Student: Which surface of the target does this antibody Fv cover?

Tutor: The target is a signal transduction protein from Nitrospinaceae. The VL domain lies along a strand and a neighbouring helix, while VH reaches a charged helical patch. All structures and binding outcomes here are computed, not measured.

Student: The target sequence is: MESIESQMTTPVINIYSEATAKEAAQLMKEKRIGSLLIKGYEGYVGIVSEKDLLYKVVGEDLPPNTVRLSSIMTESILSIEKTASSSKASILMLKYKINHLAITENDDIVGILSIKDLVHTKEKQSS

The starting Fv is: VH: EVKLDETGGGLVQPGRPMKLSCVASGFIFYEYNMNWVRQSPEKGLEWVAQIKARSEGYETYYSDSVKGRFTISRDDSKSSVYLQMNNLRAEDMGIYYCTSYKRVNEYWGQGTLVTVSA VL: DVVMTQTPLSLPVSLGDQASISCRSSQSEELVSINTNLHWYLQKPGQSPKLLIYKVSNRYSGVPDRFSGSGSGTDFTLKISRVEAEDLGVYFCSQTIMFETTFGGGTKLEIK

Predicted complex (target, then binder):
């Protein structure tokens, strides 16, 4: 019985939108995570993933230290309540072709769930 | 000056195919996500399909009402986006707009009329 | 699926009046998007929709400051502080979640 809450990454790791893709990659490596919430002036404004870095920086042959996260981030932050099932989280990730989902408690982001986190939980929940 | 010029509309019988084209100018085409949006008196404005920019791998997405029947594609060398519409139905009738989006920039064409009639 | 409900369907005004148009999203009943990609458009007769307001409250380039957007959660409002003749037409809201955009049914702003 693995809940979304027990599988999510907490506390929320974030970085400011003015930071560079290089700084984001360094933070992802340091924290061993695949995505970051992006902070703007008035709260979270987006999410950046390893896929964004691969496609929008490396794949475009751009120097990572010159690329601002505001220019490559995904501006829609999809979320689900922490009390929801991991099955629902998996379905949403598949529908929208995303690997990370923000987790909320009373409209506050309290964590991030990756699709990799759900592999072990899916095995246990199906039995 | 930004322009999006849709062509290819017209009269078509139900069950038949039609292909729409949209030629863009005045912006760097490969940086923009491209959409088709249709408008009818009965259903109003409806998003139909999207094809992502080059930096997002040209991924394609479709509304449920057209999935399996319509195919969006692009040719960045011609600054063009296309909509192949197969097995057209009466509910597909309307004005089809080509739209482009990048961050805060959004552009709309003037539309091309698709009439589905027996 | 997301449903966008606009009210009123028709809004008769006199020139110089303030106008207010509401848009309600069913988004929070199924899926929560933290960043609200809610936009407002004006469509004049014979024209395609023109973007007025993006992301709830930001005026698009060239849009007069008499237009303002507000709201949060599922309830959003477009206000026109002093209606001018060029403002007449049909107003649409939209919400985009990832790749999918859903439009409201429209509000016709017209002279009394």
């Amino acid at each position: 019985m693995e809940s979304i809450e027990s599988q999510m990454t907490t506390p929320v790791i974030n970085i400011y939108s003015e930071a560079t893709a290089k700084e984001a990659a360094q933070l992802m490596k340091e924290k061993r995570i695949g995505s970051l919430l992006i902070k703007g002036y008035e709260g979270y404004v987006g999410i950046v993933s390893e896929k964004d870095l691969l496609y929008k920086v490396v794949g475009e042959d751009l120097p990572p230290n010159t690329v601002r996260l505001s220019s490559i981030m995904t501006e829609s932050i999809l979320s689900i309540e922490k009390t929801a099932s991991s099955s629902k989280a998996s379905i949403l990730m598949l529908k929208y072709k995303i690997n990370h989902l923000a987790i909320t408690e009373n409209d506050d982001i309290v964590g991030i769930l990756s699709i990799k986190d759900l592999v072990h939980t899916k095995e246990k929940q199906s039995s | 000056e930004v322009k999006l010029d849709e062509t290819g509309g017209g009269l078509v019988q139900p069950g038949r195919p039609m292909k729409l084209s949209c030629v863009a100018s005045g912006f760097i085409f490969y940086e923009y996500n491209m959409n088709w949006v249709r408008q009818s008196p009965e259903k109003g404005l409806e998003w139909v399909a999207q094809i992502k920019a080059r930096s997002e791998g040209y991924e394609t997405y479709y509304s449920d009402s057209v999935k399996g029947r319509f195919t969006i594609s692009r040719d960045d060398s011609k600054s063009s986006v296309y909509l192949q519409m197969n097995n057209l139905r009466a509910e597909d009738m309307g004005i089809y707009y080509c739209t482009s989006y990048k961050r805060v920039n959004e552009y709309w064409g003037q539309g091309t009329l698709v009439t589905v009639s027996a | 699926d997301v449903v966008m409900t606009q009210t009123p369907l028709s809004l008769p005004v006199s020139l110089g009046d303030q106008a207010s148009i509401s848009c309600r999203s069913s988004q929070s009943e199924e899926l929560v998007s933290i960043n609200t990609n809610l936009h407002w458009y004006l469509q004049k007769p014979g024209q395609s929709p023109k973007l007025l307001i993006y992301k709830v409250s930001n005026r698009y380039s060239g849009v007069p400051d008499r237009f303002s957007g507000s709201g949060s959660g599922t309830d959003f409002t477009l206000k026109i502080s002093r209606v001018e003749a060029e403002d007449l037409g049909v107003y649409f809201c939209s919400q985009t979640i990832m790749f999918e955009t859903t439009f409201g049914g429209g509000t016709k702003l017209e002279i009394k």

I number each chain sequentially, without an antibody scheme. Binder residues carry VH or VL, and unprefixed residues are the target's.

VL M98 rests against T74, L78 and Y96. Which way does binding move with VL M98A?

Tutor: Predicted binding improves, and this mutant becomes the reference, our best design so far. Alanine keeps only Y96, while VL E30 now meets K88. Methionine may be too bulky for the loop to settle well.

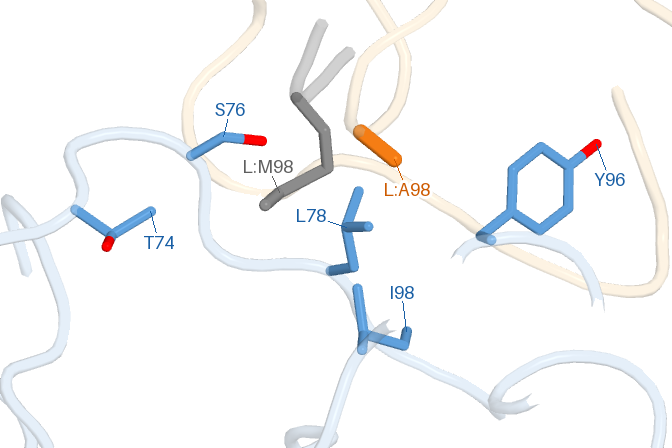
VL M98A is shown near T74, L78 and Y96, with the old side chain gray, the new one orange and target residues blue. These views use one predicted model apiece and draw its polar contacts as dashes; the text counts only contacts that most of the models share.

Student: VL V32 hydrogen-bonds to S79 through its backbone. Does VL V32K cost us any binding?

Tutor: No, predicted binding holds, and the reference stays. The bond between the two backbones survives, which probably makes the side chain secondary.

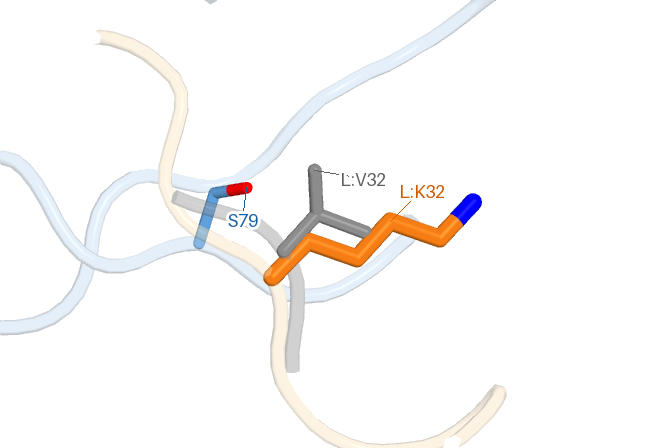
VL V32K is shown beside target S79.

Student: VH R103 hydrogen-bonds to the backbones of S70, S71 and M73 and forms a salt bridge with E75. Does VH R103Y weaken or strengthen binding?

Tutor: Neither, by prediction, so arginine stays. Tyrosine lies against S70, M73 and E75, and VH Y101 gains a hydrogen bond to E75, perhaps offsetting the lost polar contacts.

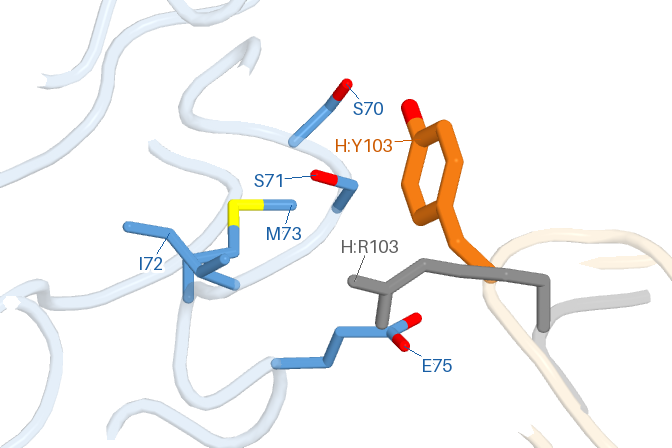
VH R103Y is shown with target S70, S71, M73 and E75.

Student: VH S55 touches K56 and E60, VL N35 grazes the region around V45 and E75, and VL A98 touches Y96. How does VH S55Q with VL N35V/A98F compare with the reference?

Tutor: Its predicted affinity falls short. Glutamine keeps the same partners, valine meets V45 and E75, and phenylalanine spreads over S76, L78, Y96 and I98. Bulk at VL 98 may again be unwelcome, though no change is isolated.

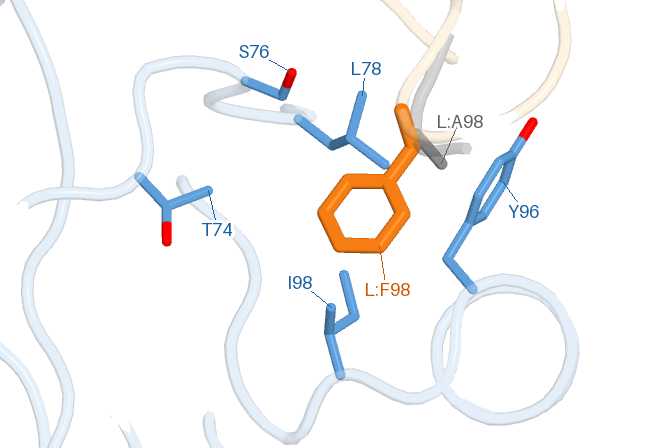
VL A98F is shown with target S76, L78, Y96 and I98.

Student: VH R103 pairs with E75, VL E30 touches K88, VL L31 touches L92 and Y96, and VL S33 skims S76 to L78. Is binding worse or better with VH R103K and VL E30D/L31I/S33P?

Tutor: Neither; modelled binding is about the same, and the reference stands. Aspartate forms a salt bridge with K88, and isoleucine adds L78 and L101. Lysine keeps E75 but loses the backbone bonds, so gains and losses may cancel.

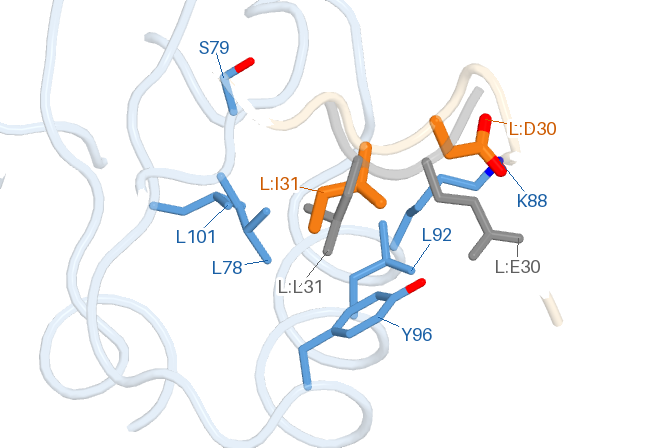
VL E30D/L31I is shown with target L78, K88, L92, Y96 and L101.

Student: VH S55 touches K56 and E60, VH G57 grazes Y55, VL V32 bonds to S79, and VL I34 pairs with the I77 backbone and touches S79 and I109. Does VH S55T/G57S with VL V32P/I34L retain less affinity than the reference?

Tutor: Yes, it is predicted to retain less. The strand bonds persist and leucine adds A102, but VH R103 loses its bonds to S70, S71 and E75. The changes may together shift how the Fv sits.

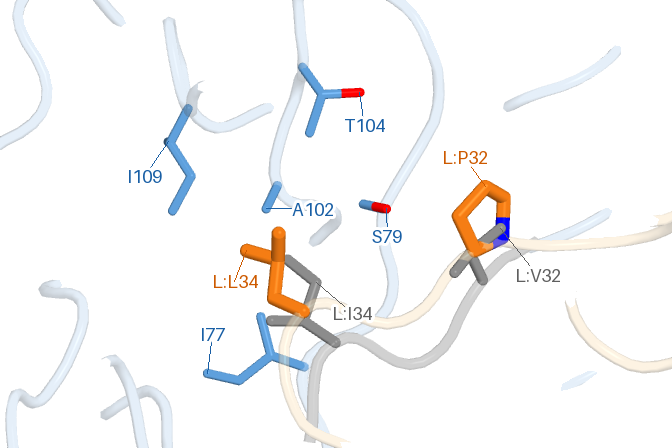
VL V32P/I34L is shown with target I77, S79, A102 and I109.

Student: VH S55 contacts K56 and E60, while VH G57 only brushes Y55, as VL N35 does V45 and E75. Which way does binding go with VH S55T/G57E and VL N35Q?

Tutor: Predicted binding deteriorates sharply. Glutamate rests on Y55, threonine loses E60, glutamine makes only glancing contact, and the salt bridge from VH E59 to K51 disappears. A disturbed CDR-H2 loop is plausible, but the changes cannot be separated.

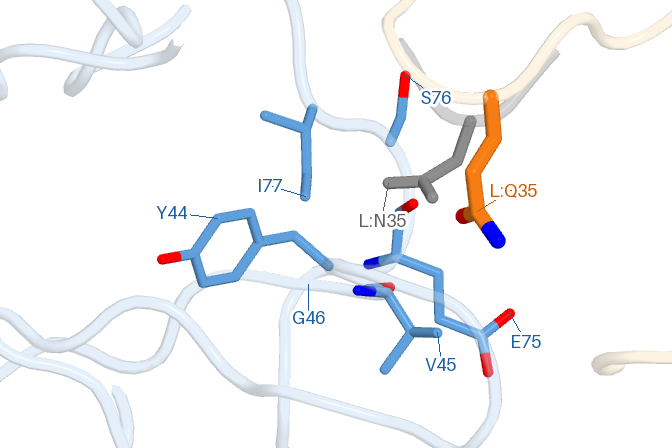
VL N35Q is shown with target Y44, V45 and E75.

Student: VH E56 touches K56, VH E59 pairs with K51, VL I34 lies along I77, and VL F99 covers Y96 and K97. Does VH E56S/E59S with VL I34F/F99N cost us anything?

Tutor: Yes, much of the predicted binding is lost. The complex cannot be placed reliably, so the new contacts are unknown. Removing two acids and an aromatic ring, or crowding the strand, could each contribute.

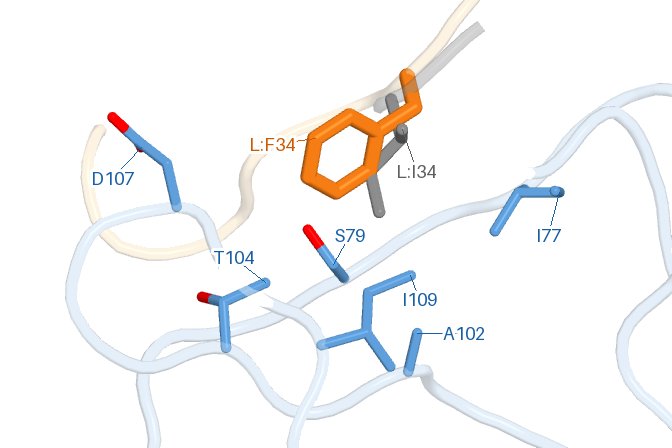
VL I34F is shown with target I77, S79 and I109.

Student: VL N37 only just reaches S76. Does VL N37S weaken or strengthen binding?

Tutor: Neither; it is computed to be steady, and asparagine stays. Serine has no lasting target contact, suggesting this one matters little.

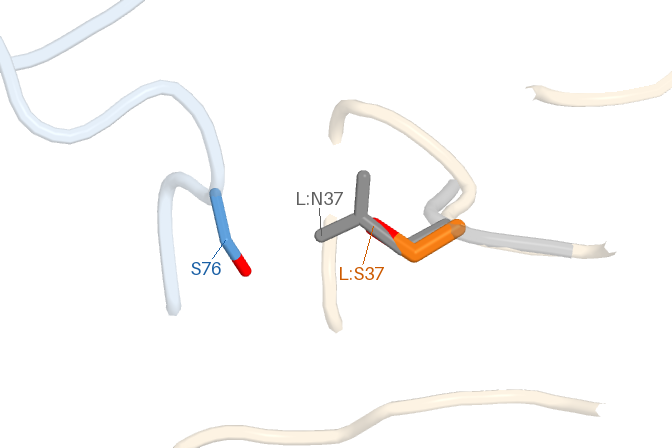
VL N37S is shown near target S76.

Student: VH R103 bonds to S70, S71, M73 and E75, VL L31 touches L92 and Y96, VL A98 touches Y96, and VL E100 grazes it. How does VH R103I with VL L31I/A98V/E100D compare with the reference?

Tutor: It falls short in predicted affinity. VH I103 has no stable contact, VL I31 keeps only L92, valine adds L78, and aspartate still grazes Y96. Likely contributors are the lost polar network and extra bulk at VL 98.

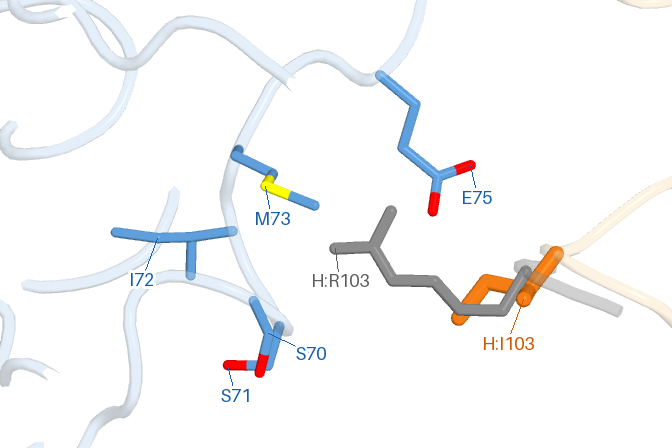
VH R103I is shown with target S70, S71, M73 and E75.

Student: VH R103 has that same network, VL E30 touches K88, and VL E100 skims Y96. Is binding worse or better with VH R103K and VL E30D/E100L?

Tutor: Better, by prediction, and this becomes the reference. Lysine holds S70 and E75, aspartate pairs with K88 and touches I80, and leucine settles against Y96. The first two changes also appear in an earlier neutral mutant, so a nonpolar neighbour for the Y96 ring may help, though leucine is not tested alone.

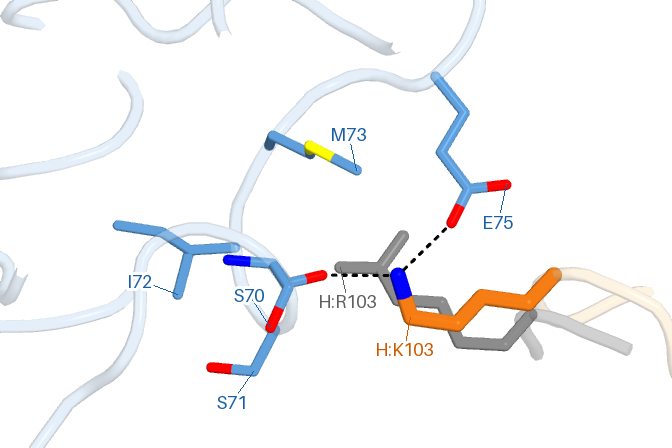
VH R103K is shown with target S70, S71, M73 and E75.

Student: VH S55 touches K56 and E60, VH E56 touches K56, and VL I97 brushes L78 and Y96. Does VH S55Y/E56D with VL I97M retain less affinity than the reference?

Tutor: Yes, it is expected to retain less. Tyrosine and methionine keep the same partners. Aspartate gains a salt bridge with K56 but sits near D52, so repulsion between the acids may contribute.

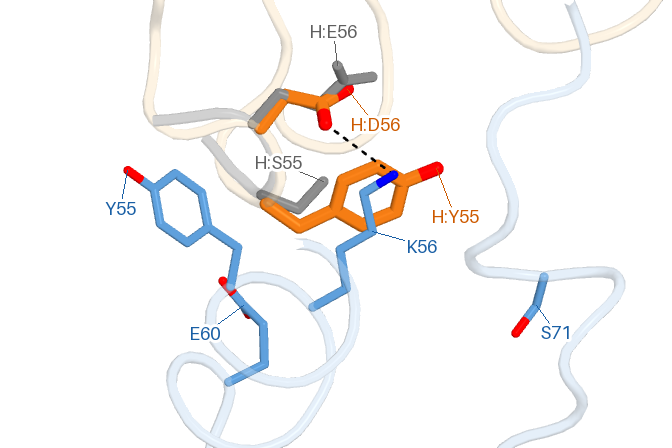
VH S55Y/E56D is shown with target Y55, K56 and E60.

Student: VH S55 touches K56 and E60, VL L31 now touches Y96 and I98, VL S33 skims the strand, and VL T36 has no regular partner. Which way does binding move with VH S55N and VL L31I/S33P/T36P?

Tutor: Upward: predicted binding improves, giving a new reference. Isoleucine contacts L78, L92, Y96 and L101, asparagine keeps K56 and E60, and VH K103 gains S71. The prolines add no contacts but may stiffen CDR-L1 in a suitable shape. No single change can take the credit.

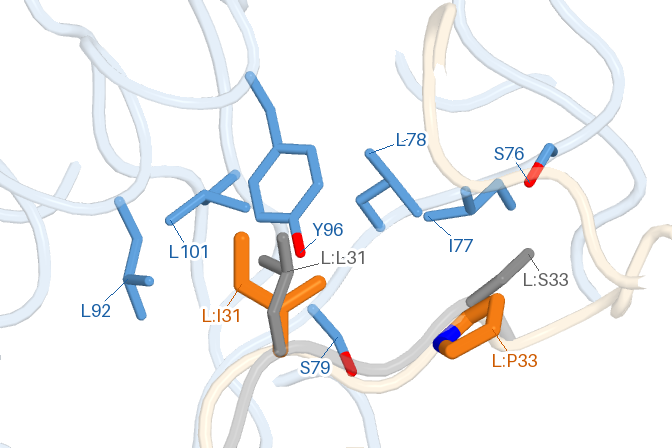
VL L31I/S33P is shown with target I77, L78, L92, Y96 and L101.

Student: In this reference, VH E59 merely brushes Y55. Does VH E59D cost any binding?

Tutor: No, modelled binding holds, and glutamate stays. Aspartate just reaches K51, so either acid seems peripheral here.

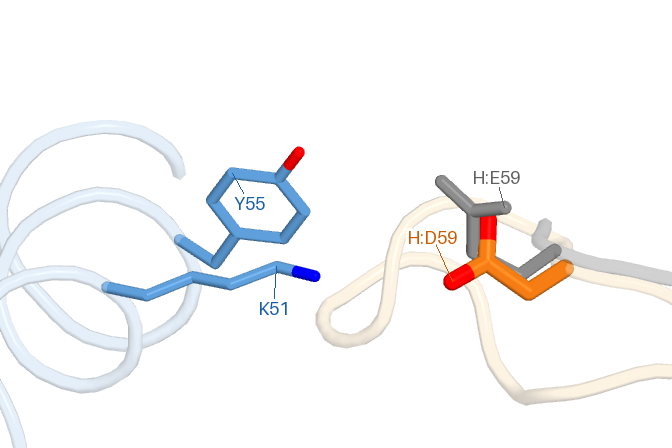
VH E59D is shown with target K51 and Y55.

Student: VL V32 still bonds to S79 through its backbone. Does VL V32H weaken or strengthen binding?

Tutor: Neither; the prediction is steady, and valine stays. Histidine keeps those bonds, again suggesting that the backbone does the work.

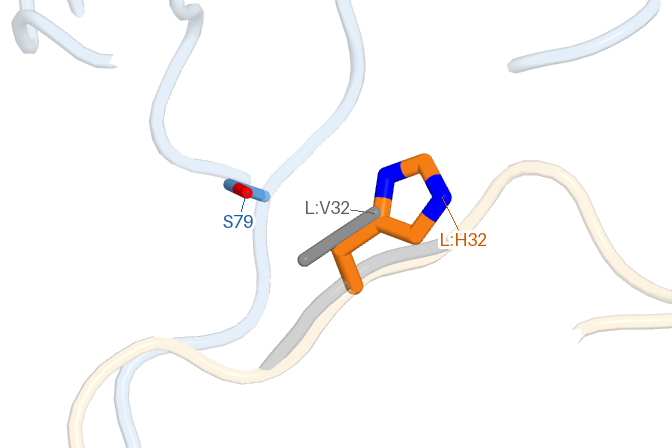
VL V32H is shown beside target S79.

Student: VH G57 lightly touches Y55. How does VH G57A compare with the reference?

Tutor: It matches closely in predicted affinity and is not kept. Alanine rests on Y55, but VH K103 loses S71 and VL N35 loses a bond to the E75 backbone, perhaps an even trade.

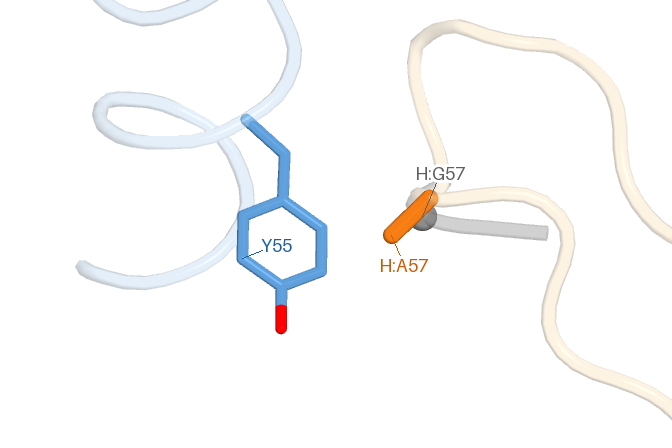
VH G57A is shown beside target Y55.

Student: Which design is best overall?

Tutor: The one carrying VH S55N/R103K and VL E30D/L31I/S33P/T36P/M98A/E100L. It is predicted to bind far better than the start, with a confidently modelled interface.

Its sequence is: VH: EVKLDETGGGLVQPGRPMKLSCVASGFIFYEYNMNWVRQSPEKGLEWVAQIKARNEGYETYYSDSVKGRFTISRDDSKSSVYLQMNNLRAEDMGIYYCTSYKKVNEYWGQGTLVTVSA VL: DVVMTQTPLSLPVSLGDQASISCRSSQSEDIVPINPNLHWYLQKPGQSPKLLIYKVSNRYSGVPDRFSGSGSGTDFTLKISRVEAEDLGVYFCSQTIAFLTTFGGGTKLEIK

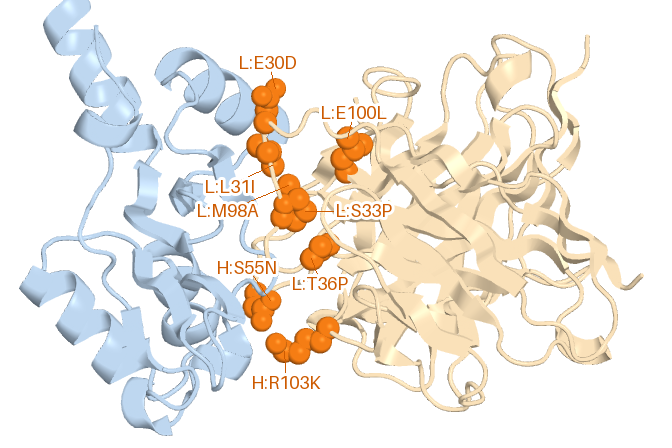
The final complex is shown with the target pale blue, the binder pale orange and side chains that differ from the start as orange spheres.

Student: What does this target want from a binder?

Tutor: The predictions favor a CDR-L1 that pairs with the target strand, through the backbones of VL V32 and VL I34 against S79 and I77. VL 32 also accepts lysine or histidine, and prolines fit at VL 33 and VL 36.

The hydrophobic patch of L78, L92, Y96 and L101 suits an aliphatic residue at VL 31, with VL I97 and VL F99 around Y96. VL 98 does best small, the only gain traced to a single change.

Around that patch, the favored design matches charges: VL D30 with K88, VL D1 with K95, VH R54 with E60, and VH K103 and VL K55 with E75, although tyrosine is tolerated at VH 103.

The warnings are less certain because they come mostly from combined changes. The predictions argue against bulk at VL 98, isoleucine at VH 103, threonine at VH 55 alongside a replaced VH G57, an acid close to D52, and stripping the CDR-H2 acids and VL F99 while enlarging VL I34.